# Mutating a nanobody against UPF0102 protein HNQ77_003967

Target, UPF0102 protein HNQ77_003967 from Acidobacteriota: MLFLSLFESVVECCGKTALRRSAPSSRLPAHLATGQRGERAAFFYLRRNGFVITARGWRSDLARGDLDLVAWEDETICFVEVKTRTTRAVAPAEAAVDEDKQKILMRLARHYLRQLPVENVPVRFDILSVYFEAGKRAEFELFCGAFGWD

Starting nanobody, numbered sequentially rather than by an antibody scheme: QVQLVESGGGLVQAGGSLRLSCAASGNIYNIDSVGWYRQTPGSQRELVATIEYDDNGTAGNTNYVDSVKGRFTISGDNAKNTVYLQMSSLKPEDTAVYYCNLLRFDPRTSTLYNYWGQGTQVTVSS

The predicted pose of the binder on its target:
């Protein structure tokens, strides 16, 4: 996957270059910069793995919050929640979406799905954990079907 | 499959009321939610109201777009397999074709089914 690997490297370099600007660092706390870096890395990770991304940060007037990434794997629409960490030591990222958050995401997904021009579609909710540990390349763990539509 | 038939549209003067009905027939198990949309010529369909159902088929949460809050009420009648949109204090800007939408989810195949009715015209005159 030479071209996808090159794209991921370019994104990482651009992200590091943007983070080295001294003025924005005081207006963008470290955890927010990590989250933005994580969502960018997740976007290219999914594209590298054959997903077609159709929405980023999607919002609805009828619900609070947003859908981090909406992506198609073949004929399945996947609503991907991105969780970023700088360490694996304290809490596994796959535990990060509680029942209340799941309800918010499902309500948002419901509004997204109603506007699609298809009569039926397999649906999945995924969690993508992104780890930025010091001295390492970004690491990714995709938990397919991490929670269900019930 | 599921068939949706809207009714109750028509011509009404501003300030008036109408009740739209959406009758569902066919394989109407595992209903997730029902919604009303509206569309004017040259525009995309916009959401008006939704009603969500629990696993037992009991109507639960309702949601409304801000422009209709306090004027429109969505409700269901399980005995008739029908969802209603009660519209009050109608304004000329409410003029549109109103569509019923039903989402049904099959947990065995993890597949969401999205059904639309053919629409009913609502015209609000000054």
């Amino acid at each position: 996957m030479l071209f996808l690997s090159l794209f991921e490297s370019v994104v990482e370099c651009c992200g590091k270059t943007a983070l080295r600007r001294s003025a924005p660092s005081s207006r963008l706390p470290a955890h927010l910069a990590t989250g933005q870096r994580g969502e960018r890395a997740a976007f290219f990770y999914l594209r590298r793995n054959g997903f077609v991304i159709t929405a980023r940060g999607w919002r609805s007037d009828l619900a609070r919050g947003d859908l981090d990434l909406v992506a198609w794997e073949d004929e399945t629409i996947c609503f991907v929640e991105v969780k970023t960490r700088t360490t694996r030591a304290v809490a596994p990222a796959e535990a990060a979406v509680d029942e209340d958050k799941q309800k918010i995401l499902m309500r948002l997904a419901r509004h997204y799905l109603r506007q699609l021009p298809v009569e039926n579609v397999p649906v999945r909710f995924d969690i993508l954990s992104v780890y930025f540990e010091a001295g390492k390349r970004a690491e990714f763990e995709l938990f397919c079907g991490a929670f269900g539509w019930d | 499959q599921v068939q949706l038939v809207e009714s109750g549209g028509g011509l009404v003067q501003a300030g008036g009321s109408l009740r739209l009905s959406c009758a569902a027939s066919g394989n109407i198990y595992n209903i997730d939610s029902v919604g009303w949309y509206r569309q004017t010529p040259g525009s995309q369909r916009e959401l008006v109201a939704t009603i969500e159902y629990d696993d037992n088929g009991t109507a639960g949460n309702t949601n409304y777009v801000d422009s209709v809050k306090g004027r429109f009420t969505i409700s269901g009648d399980n005995a008739k397999n029908t969802v209603y949109l009660q519209m009050s204090s109608l304004k000329p800007e409410d003029t549109a074709v109103y569509y019923c939408n039903l989402l049904r989810f099959d947990p065995r195949t993890s597949t969401l089914y999205n059904y639309w009715g053919q629409g009913t015209q609502v015209t609000v005159s000054s």

All structures here are predicted, and the binding outcomes are computed from their interfaces rather than measured.

## CDR1 at target R110 and W149

The first trial is D32N. Binder D32 packs against target R110 and W149, forming a salt bridge with the arginine and a hydrogen bond with the tryptophan. Predicted affinity is far lower, and the nanobody cannot be placed reliably. Asparagine keeps the size but drops the charge, so the salt bridge probably matters.

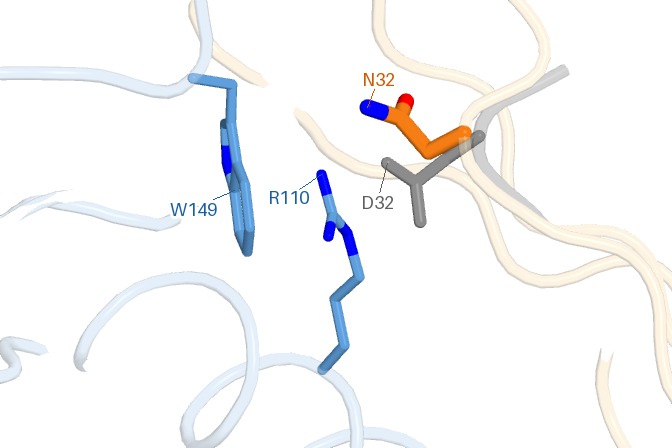
D32N beside target R110 and W149, with the old side chain gray, the new one orange and the target blue. Here and below, any dashes link polar atoms that lie close in one sampled model; some don't hold up in repeat predictions, and the text doesn't count them.

D32R replaces the same salt-bridging aspartate with a positive residue. This ranks far worse than the starting design, with no dependable binding mode. Repulsion from target R110 likely compounds the lost attraction.

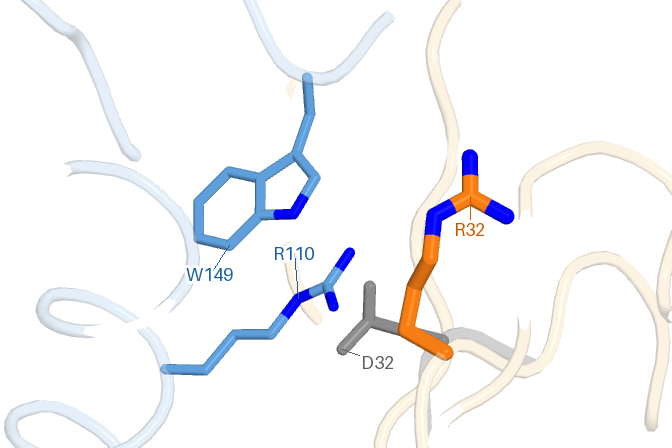
D32R with target R110 and W149.

## CDR3 and CDR2 along the target's strand and helix

In S110A+T111G, binder S110 has a backbone hydrogen bond to target V123, and binder T111 packs on target V121. The modelled interaction gets much weaker and the pose becomes uncertain. Alanine can make the same backbone bond, but smaller side chains, particularly glycine, may loosen the loop. Neither mutation is tested alone.

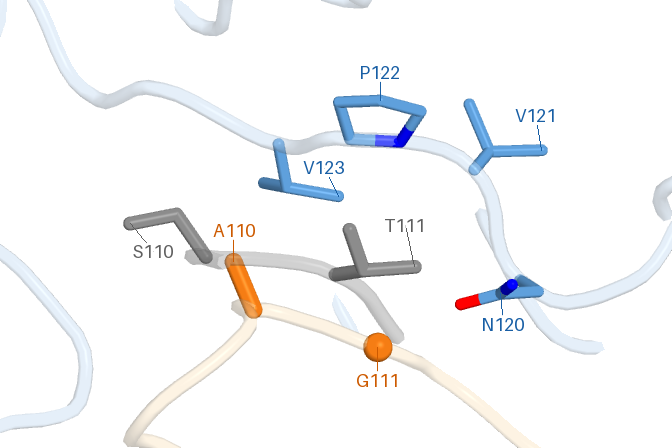
S110A+T111G with target N120 through V123.

F105W+T111I enlarges two binder residues: F105, which rests on target W149, and T111, on target V121. The pair is expected to reduce affinity. No trustworthy complex emerges, so crowding at either position is only a guess.

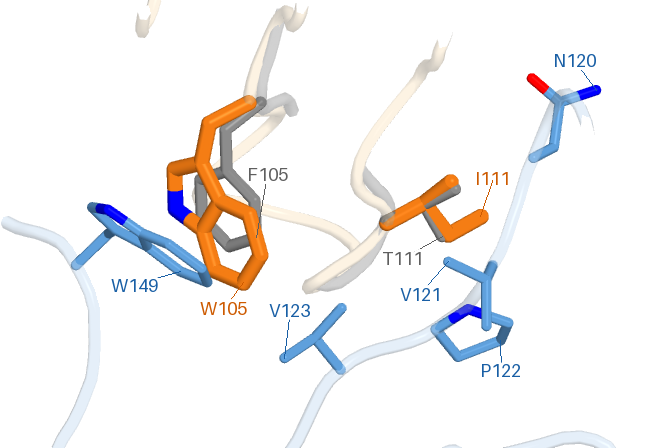
F105W+T111I with target N120 through V123 and W149.

T50A trims a CDR2 threonine that packs against target R114. The variant is predicted to bind far more weakly, and its placement is unreliable. One lost contact hardly explains so large a drop, although threonine may also support the nanobody's own strand.

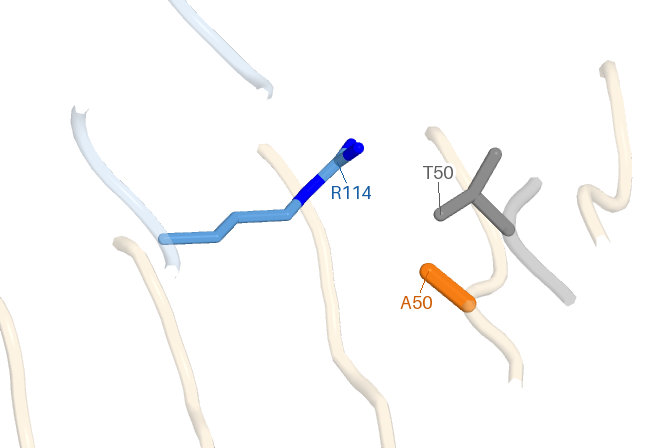
T50A with target R114.

D55S+F105Y changes binder D55, which lies near the like-charged target D150, and binder F105, the ring on target W149. Predicted affinity is higher, and this becomes the working design. S55 makes no consistent target contact, while Y105 keeps W149 and also reaches target V123. Relief of charge repulsion, extra packing or both could be responsible.

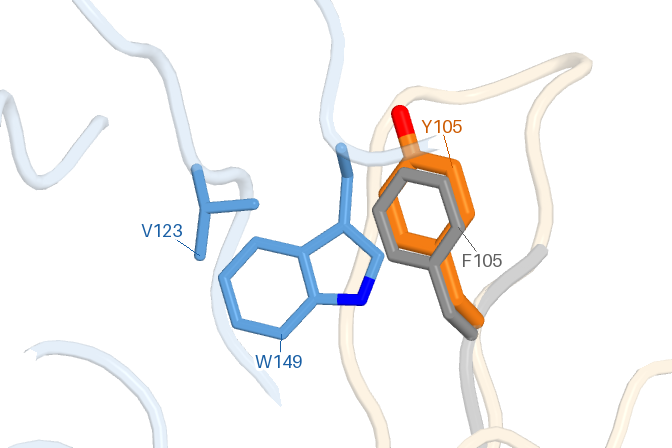
F105Y with target V123 and W149.

L103D+L112R puts charges in place of two binder leucines. L103 packs on target R110 and R114, while L112 packs on target L113 and W149 and pairs its backbone with V121. The result ranks far below the working design, without a credible pose. Aspartate might seem to suit the arginines, but their long carbon stems also offer nonpolar surface. Both mutations plausibly sacrifice hydrophobic packing.

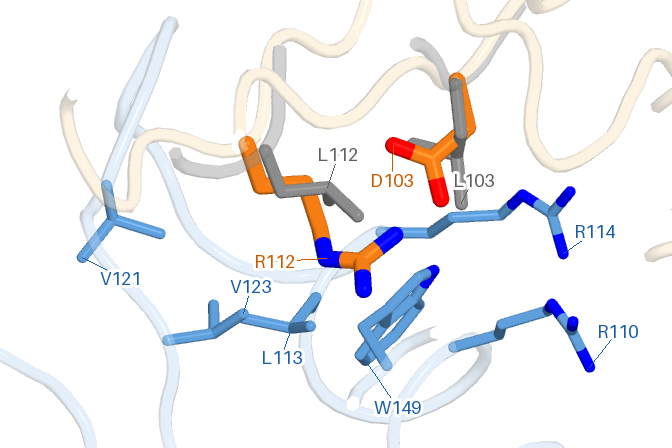
L103D+L112R laid onto the earlier design's pose, with target R110, L113, R114, V121, V123 and W149.

## The surface around target W149 and R114

D32W exchanges the aspartate that contacts target R110 and W149 for a large aromatic. The mutation is expected to reduce affinity sharply. W32 still packs on both and makes a backbone hydrogen bond to R110, and packing appears between binder P107 and target D150 and between binder L112 and target V121.

However, R110 loses its salt bridges to binder positions 32 and 52 and its contact with binder L103, and binder L47 leaves target L62. Added bulk apparently cannot replace the charge pairing.

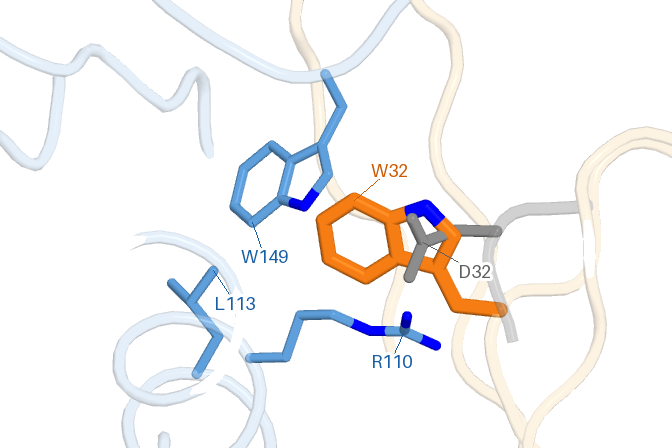
D32W with target R110, L113 and W149.

L112I shifts the branch point of the binder leucine that packs on target L113 and W149 and bonds to the V121 backbone. The modelled interaction gets stronger, so L112I joins the working design. Isoleucine keeps those contacts and adds target V123, which binder Y105 gives up. Binder N114 also gains a hydrogen bond to the target L113 backbone. The β-branched side chain may fit this hydrophobic patch better and favor the extended shape needed for strand pairing.

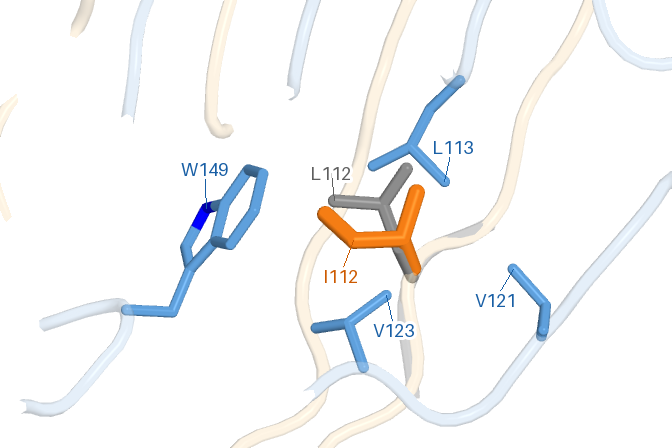
L112I with target L113, V121, V123 and W149.

D32A+T50E removes the binder's acid at target R110 and W149 and adds one at T50, which now only grazes target R114. Predicted affinity falls a long way. E50 does form a salt bridge with R114, but A32 hardly reaches R110, and binder T111 loses its packing on target N120. Losing D32 would fit the earlier trials, though E50 may carry its own cost.

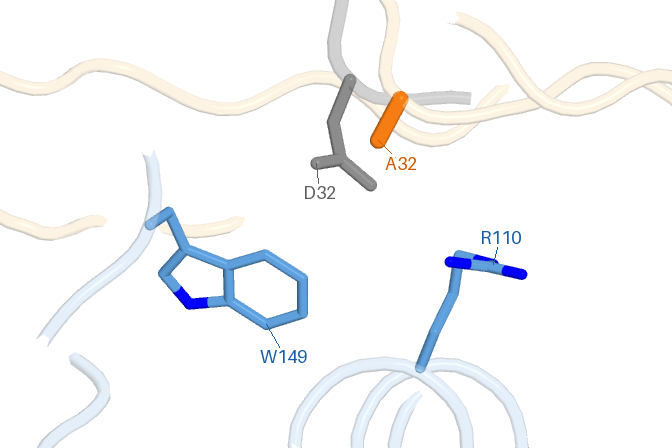
D32A with target R110 and W149.

L103Y puts an aromatic ring where the binder's leucine lies against target R110 and R114. It ranks much worse, and the position of the nanobody becomes doubtful. Tyrosine often pairs well with arginine, but this space may be too tight for it.

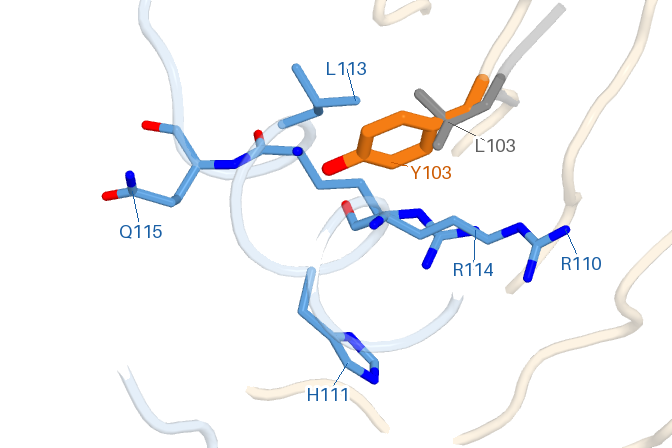
L103Y laid onto the earlier design's pose, with target R110, H111, L113, R114 and Q115.

## CDR3 and neighboring positions, from target E119 to W149

N114S shortens binder N114, which hydrogen-bonds to the backbones of target L113 and R114 and pairs its own backbone with target E119. This variant is predicted to bind more tightly and becomes the working design. Of those bonds, serine keeps only the one to E119. Elsewhere, binder S33 gains a backbone hydrogen bond to target R114, and binder Y37 packs on and hydrogen-bonds to target H111. The smaller residue perhaps lets the nanobody settle closer to the helix.

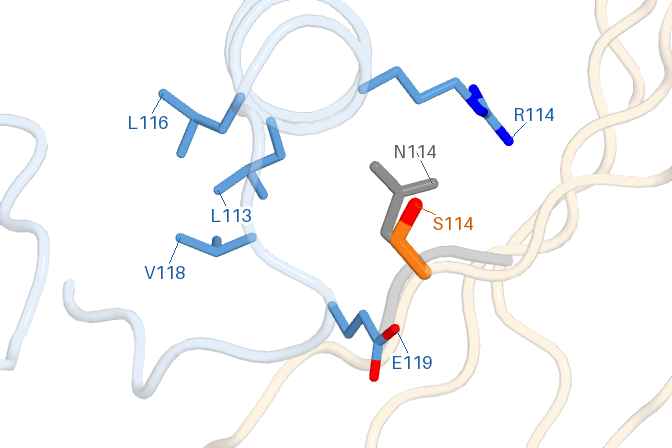
N114S with target L113, R114, L116, V118 and E119.

L103N+S110N alters the binder leucine on target R110 and R114, along with the serine bonded to the target V123 backbone. The modelled interaction is far weaker, with no convincing arrangement of the chains. A third replacement at 103 faring poorly suggests that leucine's shape and nonpolar character suit the site, but S110N could contribute too.

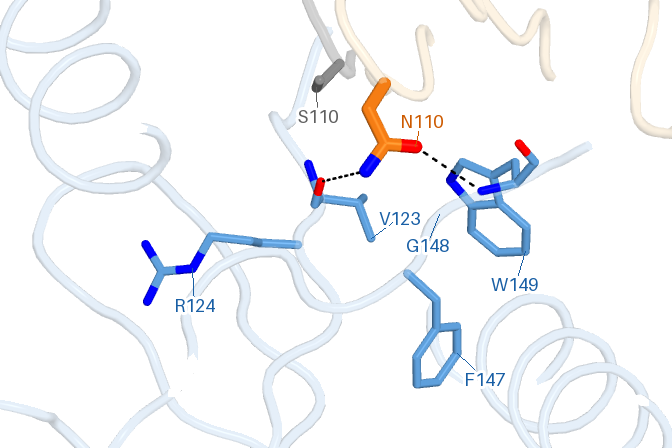
S110N with target V123, R124, F147, G148 and W149.

Y105G removes the binder ring that packs on target W149. Predicted affinity is lower. Glycine keeps no lasting contact with the target, so lost aromatic packing, and possibly a floppier loop, would account for the drop.

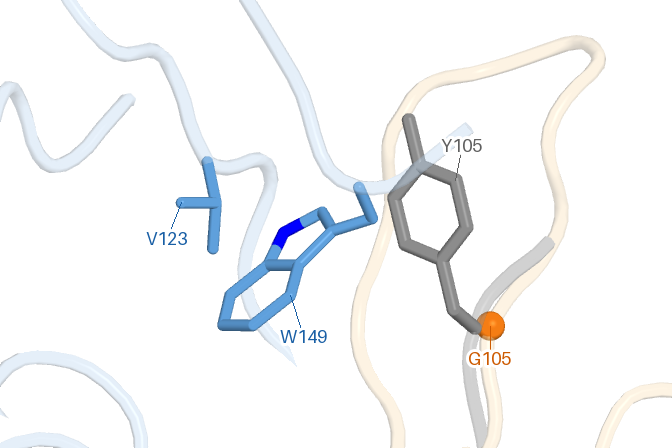
Y105G with target V123 and W149.

G35W+L103Y adds bulk at binder G35, which just brushes target R114, and at L103, between target R110 and R114. The combination ranks far worse and yields no reliable pose. Crowding is plausible, but L103Y alone already caused a large drop in an earlier design, so the effect of G35W is unresolved.

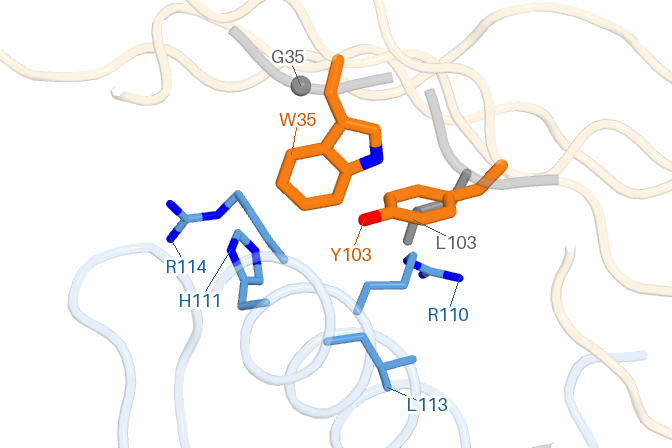
G35W+L103Y with target R110, H111, L113 and R114.

## What the target wants from a binder

The best design carries D55S+F105Y+L112I+N114S. It ranks far better than the start, and its interface is predicted with confidence.

Final sequence: QVQLVESGGGLVQAGGSLRLSCAASGNIYNIDSVGWYRQTPGSQRELVATIEYDSNGTAGNTNYVDSVKGRFTISGDNAKNTVYLQMSSLKPEDTAVYYCNLLRYDPRTSTIYSYWGQGTQVTVSS

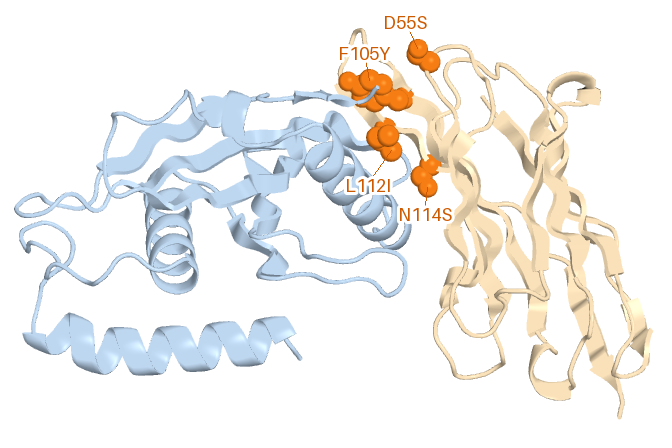
The whole final complex, with the target pale blue, the binder pale orange and the side chains that differ from the start as orange spheres.

On the target's helix, the predictions favor both charge pairing and close packing. Binder D32 forms a salt bridge with target R110, and binder E52, never mutated here, bridges to R107 and R110. Binder L103 lies against target R110 and R114, while binder S33, Y37, N101 and W116 also surround that R114.

Along the target's strand and adjoining loop, binder S110, I112 and S114 make backbone bonds to target V123, V121 and E119, respectively. The favored side chains are isoleucine at binder 112, against target L113, V123 and W149, an aromatic such as tyrosine at binder 105, and a small serine at binder 114.

The predictions argue against losing the acid at binder 32, shrinking T50, stripping the ring from 105 or enlarging L103. With less certainty, since these mutations only appear in pairs, they also discourage polar or charged residues at binder 103 and 112, changes to S110 and T111, and an acid near target D150.